Biochemist: The target is a thioredoxin domain-containing protein from the leotiomyceta fungi, and the site combines a loop with a nearby helical stretch. The binder is a 66-residue minibinder.

Target: MPITKYFTLPSSVKELALSPDSKLFIAFISSSDPITKQPWCPDVRDALPHINKAFAGDDAPELAIIEVGQKPEWSNPRNVYRTTWGTKNIPALVRYEQVNGKVTETGRLVEGEILNKKRLLNFIV

Starting binder: NNQDSTIGGFNPAEFLRLLQEWQELLRAQFEAIQAGKASRRDQREYQEDLRYYQQQLRYYRRVWLN

The two are predicted to dock like this:
């Protein structure tokens, strides 16, 4: 059950640790609201149960969950998850694989796309 | 005099910095509205963000200034 909720991202995609035949998925989500203790973004709250269910199986690929910040931090166009990690919308579920020996983003689902069970399950295989 | 010194894992200084960042966001939103550059959706978002900020500020005052 390889869901990692306290993953620390390296400074760039090329520094992600990934075996040549493995896939790594990263879910970029809003940080938790300090008052309600839930992610501040409603779309993130809607998507997380689908993500958790899809990755719950013993044979599921590795998933890391990354909080992108509180709303003001996320609204900053220089937020590292916007710039270095290319995330424009949250929630985002991003797939990384080695392509020709380099760790490469090979796909992503954003927002409502994650809520489509068939699309989500096909994406993570 | 804070009994656990945190709200949602934020110490008072961190929470105050978050409130300041909210103030900056709200200022930028308001300026866009005054300049006529804000959609109806942007205006609704501003009102919602302002209410949320006032709630957080009220909570901060109750927990750490009371």
């Amino acid at each position: 059950m390889p869901i990692t909720k306290y993953f620390t991202l390296p400074s760039s995609v090329k520094e992600l640790a990934l075996s040549p035949d493995s896939k790594l998925f990263i879910a970029f989500i809003s940080s938790s609201d300090p008052i309600t203790k839930q992610p501040w973004c409603p779309d993130v709250r809607d998507a997380l149960p689908h993500i958790n269910k899809a990755f719950a199986g013993d044979d599921a690929p590795e998933l890391a969950i990354i909080e992108v910040g509180q709303k003001p931090e996320w609204s900053n166009p220089r937020n590292v998850y916007r710039t270095t990690w290319g995330t424009k919308n949250i929630p985002a579920l991003v797939r990384y694989e080695q392509v020709n020996g380099k760790v490469t983003e090979t796909g992503r689902l954003v927002e409502g796309e994650i809520l489509n069970k068939k699309r989500l399950l096909n994406f993570i295989v | 005099n804070n009994q656990d010194s945190t709200i949602g894992g934020f110490n008072p200084a961190e929470f105050l910095r978050l409130l300041q960042e909210w103030q900056e966001l709200l200022r930028a939103q308001f300026e866009a509205i005054q300049a006529g550059k804000a959609s109806r959706r942007d205006q609704r978002e501003y009102q919602e963000d302002l209410r949320y900020y006032q709630q957080q500020l009220r909570y901060y005052r109750r927990v750490w200034l009371n």

How do they meet?

Structural biologist: The binder's two helices and opening loop face target D33, P34 and I35 on one side, and Q70, K71, P72 and E73 on the other. Nothing here is assayed; all structures and effects on binding are a model's predictions. Each variant is built on and compared with the reference, the best design so far.

Biochemist: Could D42→Q weaken the interaction?

Structural biologist: Unlikely; it is predicted to stay similar. Neither side chain at this helix 2 position makes a lasting target contact. The starting design remains the reference.

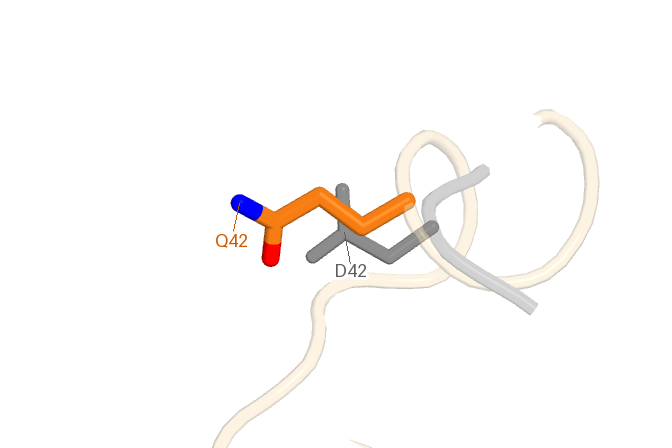
D42→Q, with the old side chain gray and the new one orange; target residues, blue in close-ups, are too distant to appear here. Each close-up shows one of several predicted models, with close polar atoms joined by dashes; the text counts only contacts that most of the models share.

Biochemist: What's the binding outcome of D49→E?

Structural biologist: A large predicted reduction. D49, on helix 2, rests against target K71 and forms a salt bridge with it. Glutamate keeps the charge but adds a methylene, and the binder can no longer be placed reliably, suggesting that reach matters here.

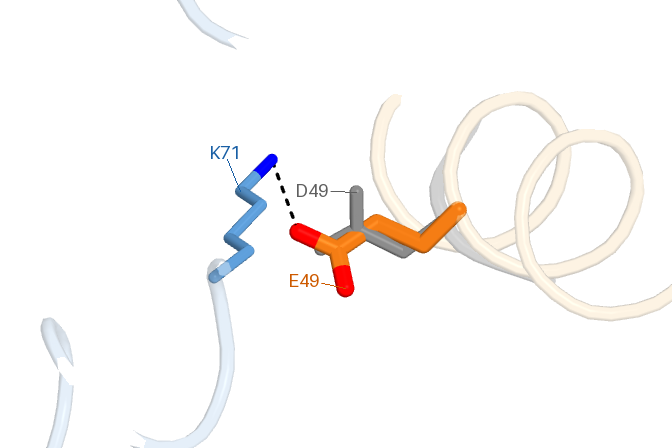
D49→E beside target K71.

Biochemist: True or false: with E45→Q, the binder no longer binds as well as the reference.

Structural biologist: True, it is expected to bind less well. E45, one turn from D49, also pairs with target K71. Glutamine is similar in size but neutral, so the lost charge is the likely cause, though this variant's pose is uncertain.

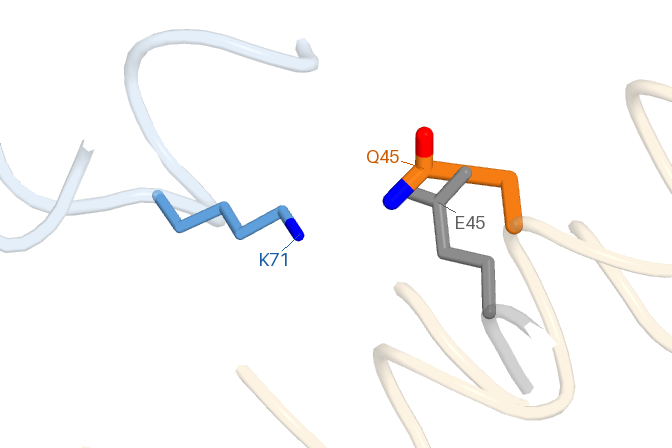
E45→Q beside target K71.

Biochemist: Assess whether W22→L damages binding.

Structural biologist: It doesn't; predicted binding is stable. W22, on helix 1, covers target K71 and P72. Leucine reaches only P72, and binder L25 loses its contact with that proline, yet a smaller hydrophobic residue apparently suffices. The reference keeps W22.

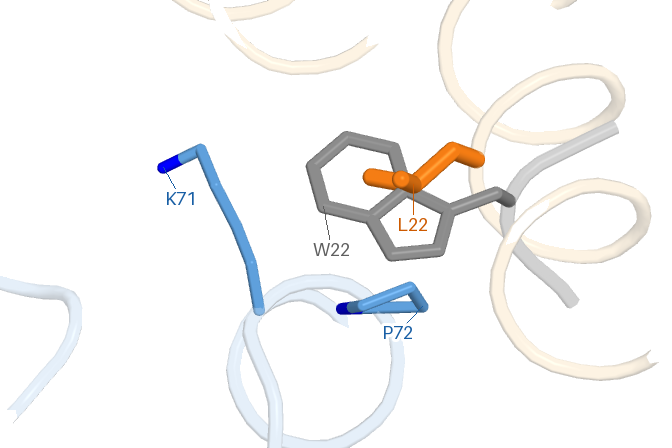
W22→L with target K71 and P72.

Biochemist: Could E21→L weaken the interaction?

Structural biologist: Unlikely; it is predicted to strengthen it greatly. E21, on helix 1, lies against target P72 with its negative charge close to target E73. Leucine keeps the proline contact, presumably removing repulsion while better matching the nonpolar ring. This variant becomes the reference.

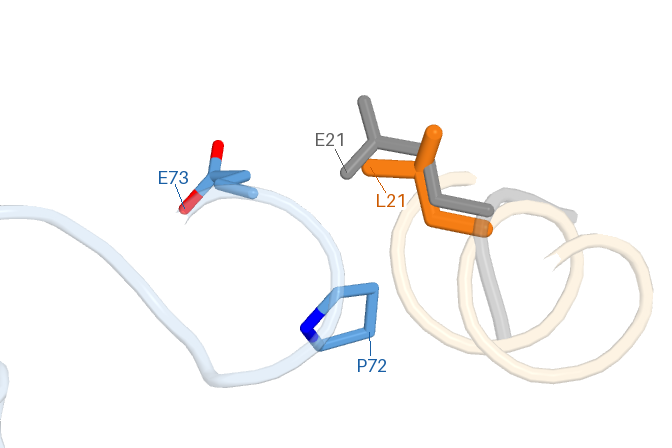
E21→L with target P72 and E73.

Biochemist: What does Q55→R do to binding?

Structural biologist: No meaningful shift is predicted. Neither glutamine nor arginine at this helix 2 position engages the target consistently in this design, so Q55 stays.

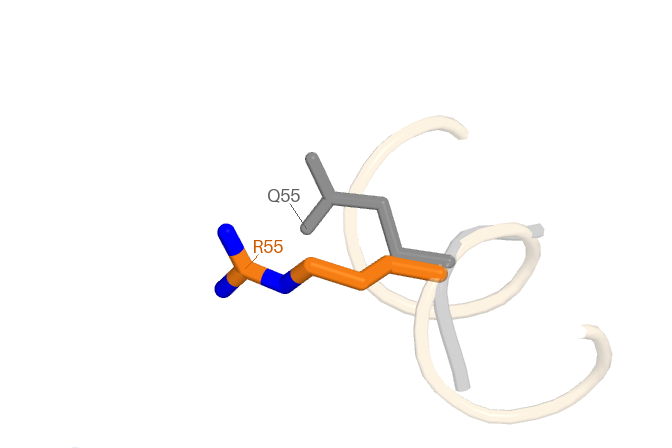
Q55→R, with no target residue near enough to draw.

Biochemist: True or false: with L21 in place, D49→E binds less well than the reference.

Structural biologist: True, and by a wide predicted margin. Aspartate's packing and salt bridge with target K71 again give way to an uncertain pose. The apparent need for the shorter acid persists.

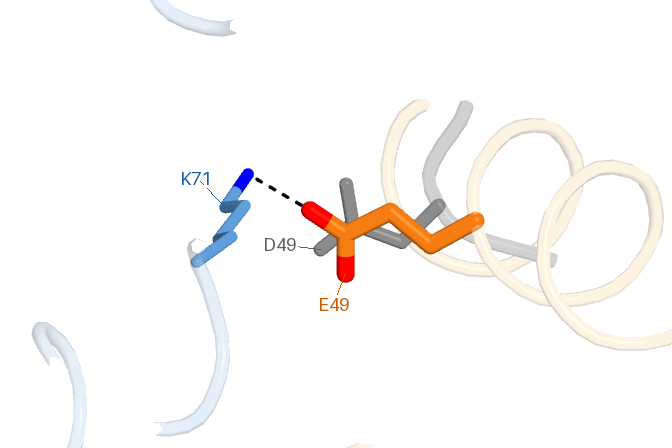
D49→E in the L21 background, beside target K71.

Biochemist: Assess whether Y52→W damages binding.

Structural biologist: It does; modelled binding suffers. Y52, on helix 2, touches and hydrogen-bonds to target D33. Tryptophan meets K71 instead, and the binder shifts. Binder I7 loses its packing against target P34, G8 its backbone hydrogen bond to P34, and E45 its salt bridge to K71. The larger ring may not fit the original arrangement.

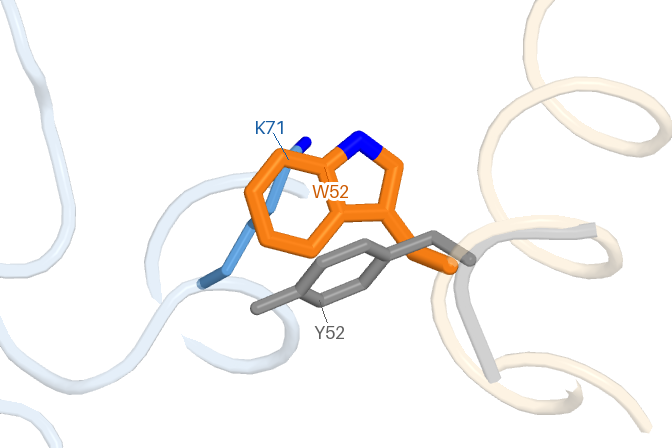
Y52→W near target K71, with the old binder superimposed on the new pose.

Biochemist: Could Y59→V weaken the interaction?

Structural biologist: Unlikely; much stronger binding is expected. Both residues, late in helix 2, contact target I35, and binder G8 loses its backbone hydrogen bond to P34, so the contacts don't explain the gain. Perhaps compact valine fits more easily against isoleucine. V59 joins L21 in the reference.

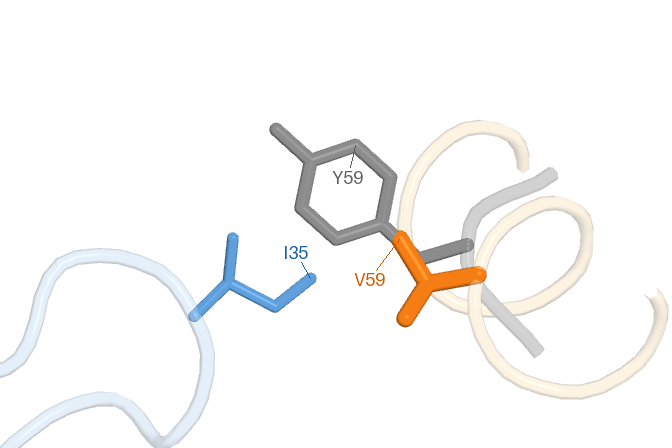
Y59→V beside target I35.

Biochemist: What's the outcome of Y52→W now that V59 is present?

Structural biologist: A reduction in predicted binding. This time tryptophan preserves tyrosine's hydrogen bond and packing with target D33, and also reaches T36. An added contact need not help; the bulk may carry a cost.

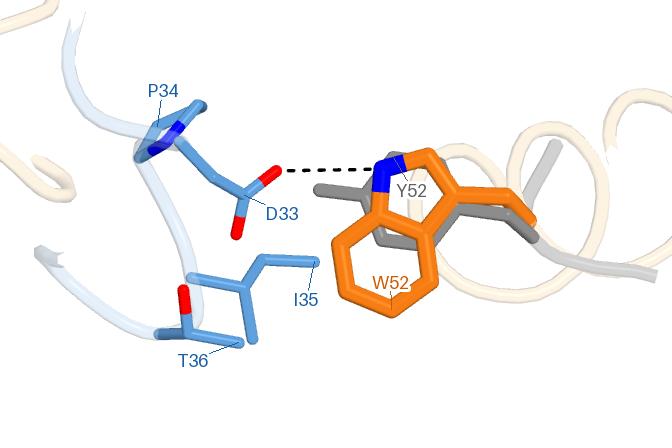
Y52→W in the V59 background, with target D33, P34, I35 and T36.

Biochemist: True or false: Y52→T leaves the binder weaker than the reference.

Structural biologist: False; it is predicted to bind better. Threonine only grazes target D33, giving up tyrosine's hydrogen bond, but binder Q56 now makes one to D33. Binder Q55 also settles against target I35, and E45 against K71. A small residue seems to let its neighbors engage. T52 is carried forward.

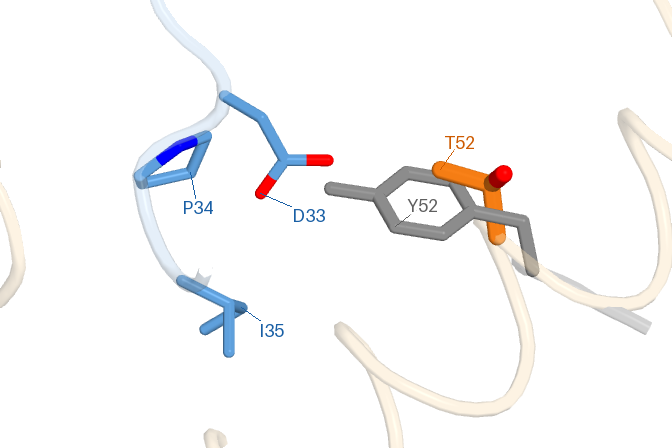
Y52→T with target D33, P34 and I35.

Biochemist: Assess whether W22→E damages binding.

Structural biologist: It does; computed binding suffers. Glutamate keeps target P72 but loses K71. Binder L21 also loses contact with E73, L25 with P72, and Q56 with P34. Since leucine gives up K71 harmlessly in the starting design, the trouble may be placing a charge on a nonpolar patch.

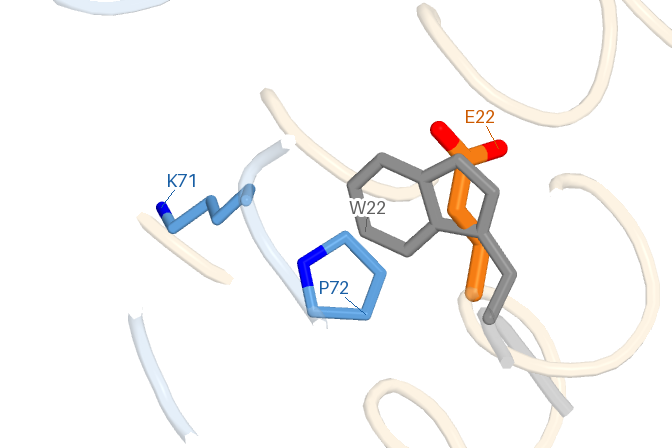
W22→E with target K71 and P72.

Biochemist: Could T52→F weaken the interaction?

Structural biologist: Yes, the prediction is far weaker binding. Phenylalanine lies against target D33, which threonine hardly reaches, but the contacts that binder E45, Q55 and Q56 gain with threonine all vanish. The ring probably holds the helix away, and it cannot hydrogen-bond to D33 as tyrosine does.

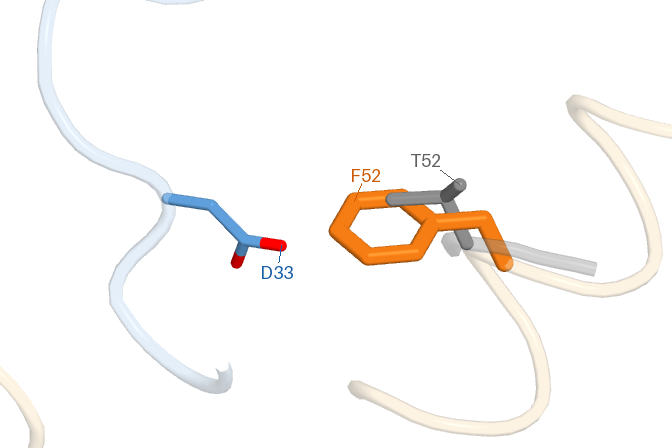
T52→F beside target D33.

Biochemist: What's the binding outcome of Q56→H?

Structural biologist: No meaningful shift in the model. On helix 2, histidine preserves glutamine's hydrogen bond to target D33 and contact with P34. It picks up I35 while binder Q55 loses it, possibly an even trade. Q56 stays.

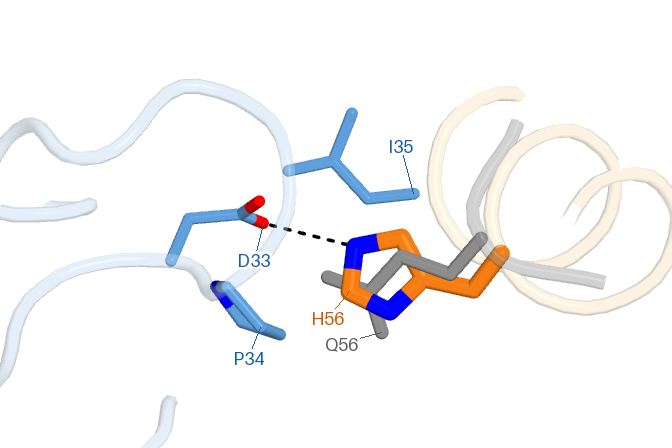
Q56→H with target D33, P34 and I35.

Biochemist: True or false: with E45→D, binding falls below the reference.

Structural biologist: False; it is expected to bind about as well. Glutamate packs and forms a salt bridge with target K71, whereas aspartate just brushes it. Given the earlier loss with glutamine, a nearby negative charge may be enough. E45 stays.

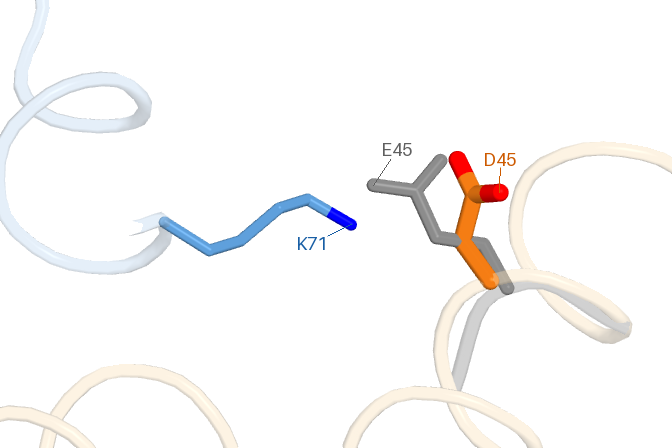
E45→D beside target K71.

Biochemist: Assess whether Q47→L damages binding.

Structural biologist: It doesn't; predicted binding holds steady. This helix 2 position has no persistent target contact with either residue, and the reference is unchanged.

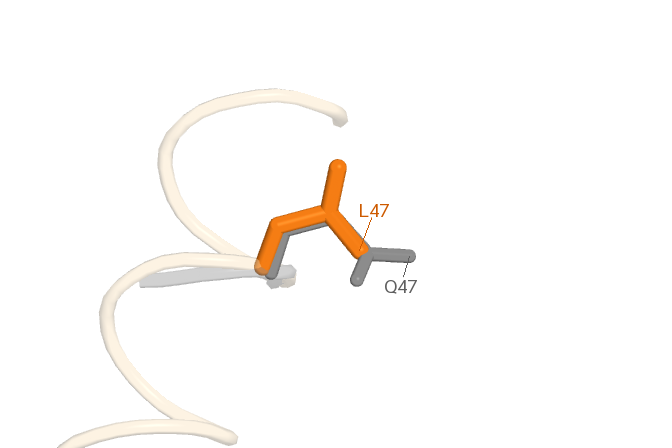
Q47→L, with no target residue close enough to show.

Biochemist: Could F10→Y weaken the interaction?

Structural biologist: Unlikely; similar binding is predicted. F10, in the binder's opening loop, touches target P34 and Q70. Tyrosine keeps P34 and swaps the Q70 packing for a hydrogen bond, without evident benefit. F10 stays.

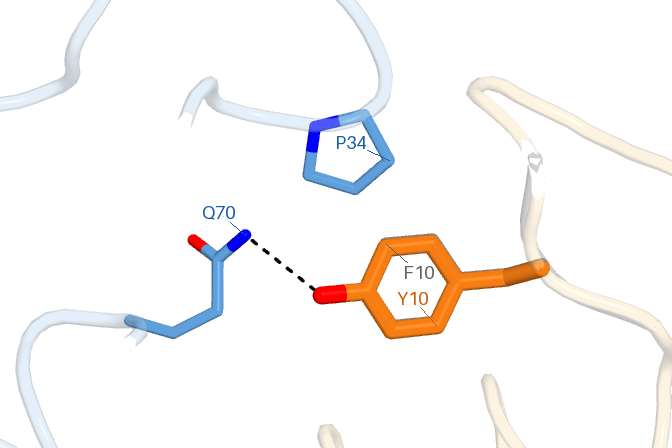
F10→Y with target P34 and Q70.

Biochemist: What does V59→F do to binding?

Structural biologist: A reduction is predicted. Phenylalanine contacts target I35, as valine does. Both aromatics trail valine here, which points to ring bulk more than to tyrosine's hydroxyl.

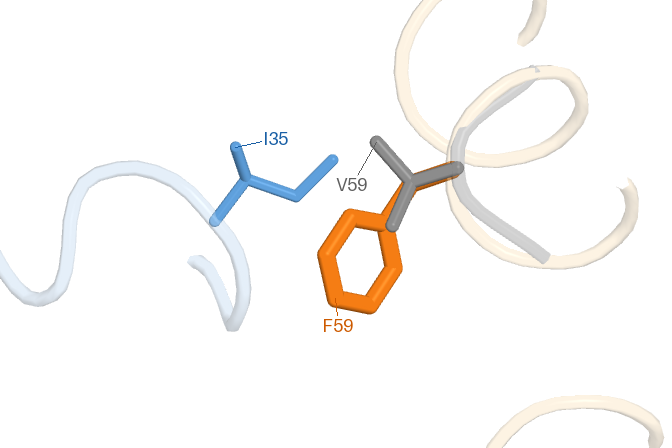
V59→F beside target I35.

Biochemist: True or false: with L25→H, the binder no longer binds as well.

Structural biologist: False; modelled binding is about the same. L25, on helix 1, touches target P72 and S75. Histidine retains only P72, so the serine contact looks dispensable. L25 stays.

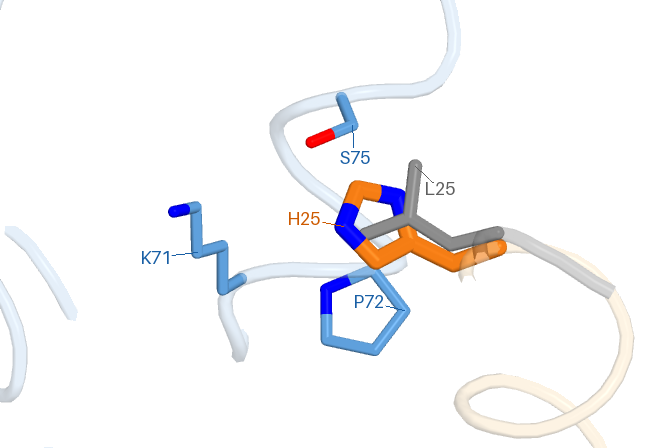
L25→H with target K71, P72 and S75.

Biochemist: Which design comes out best overall?

Structural biologist: The one carrying E21→L/Y52→T/Y59→V. It is predicted to bind far better than the start, and its interface is modelled with confidence.

Its sequence: NNQDSTIGGFNPAEFLRLLQLWQELLRAQFEAIQAGKASRRDQREYQEDLRTYQQQLRVYRRVWLN

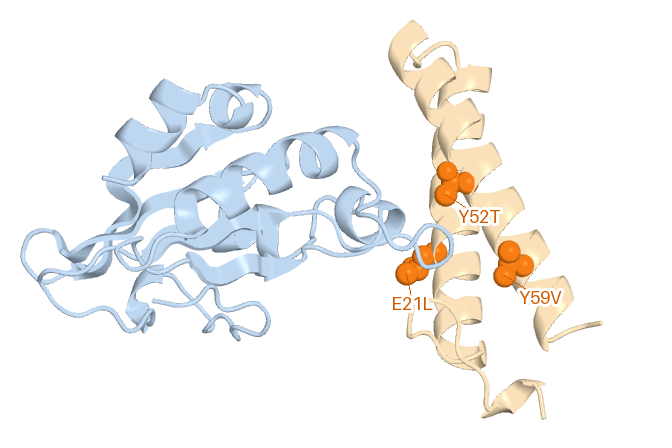
The final complex, with the target pale blue, the binder pale orange and the side chains of L21, T52 and V59 as orange spheres.

Biochemist: So what does this target want from a binder?

Structural biologist: The predictions favor nonpolar cover for its two prolines: binder F10, F15 and L18 around P34, and L18, L21, W22 and L25 around P72. Leucine is tolerated at 22, tyrosine at 10 and histidine at 25. Target K71 is best met by acids, with aspartate at binder position 49 and either acid at 45.

Along the target loop, they favor small threonine at 52, a hydrogen-bond donor such as glutamine or histidine at 56 for D33, and compact valine at 59 against I35. They argue against glutamate at 21, 22 or 49, losing the charge at 45, and aromatic rings at 52 or 59.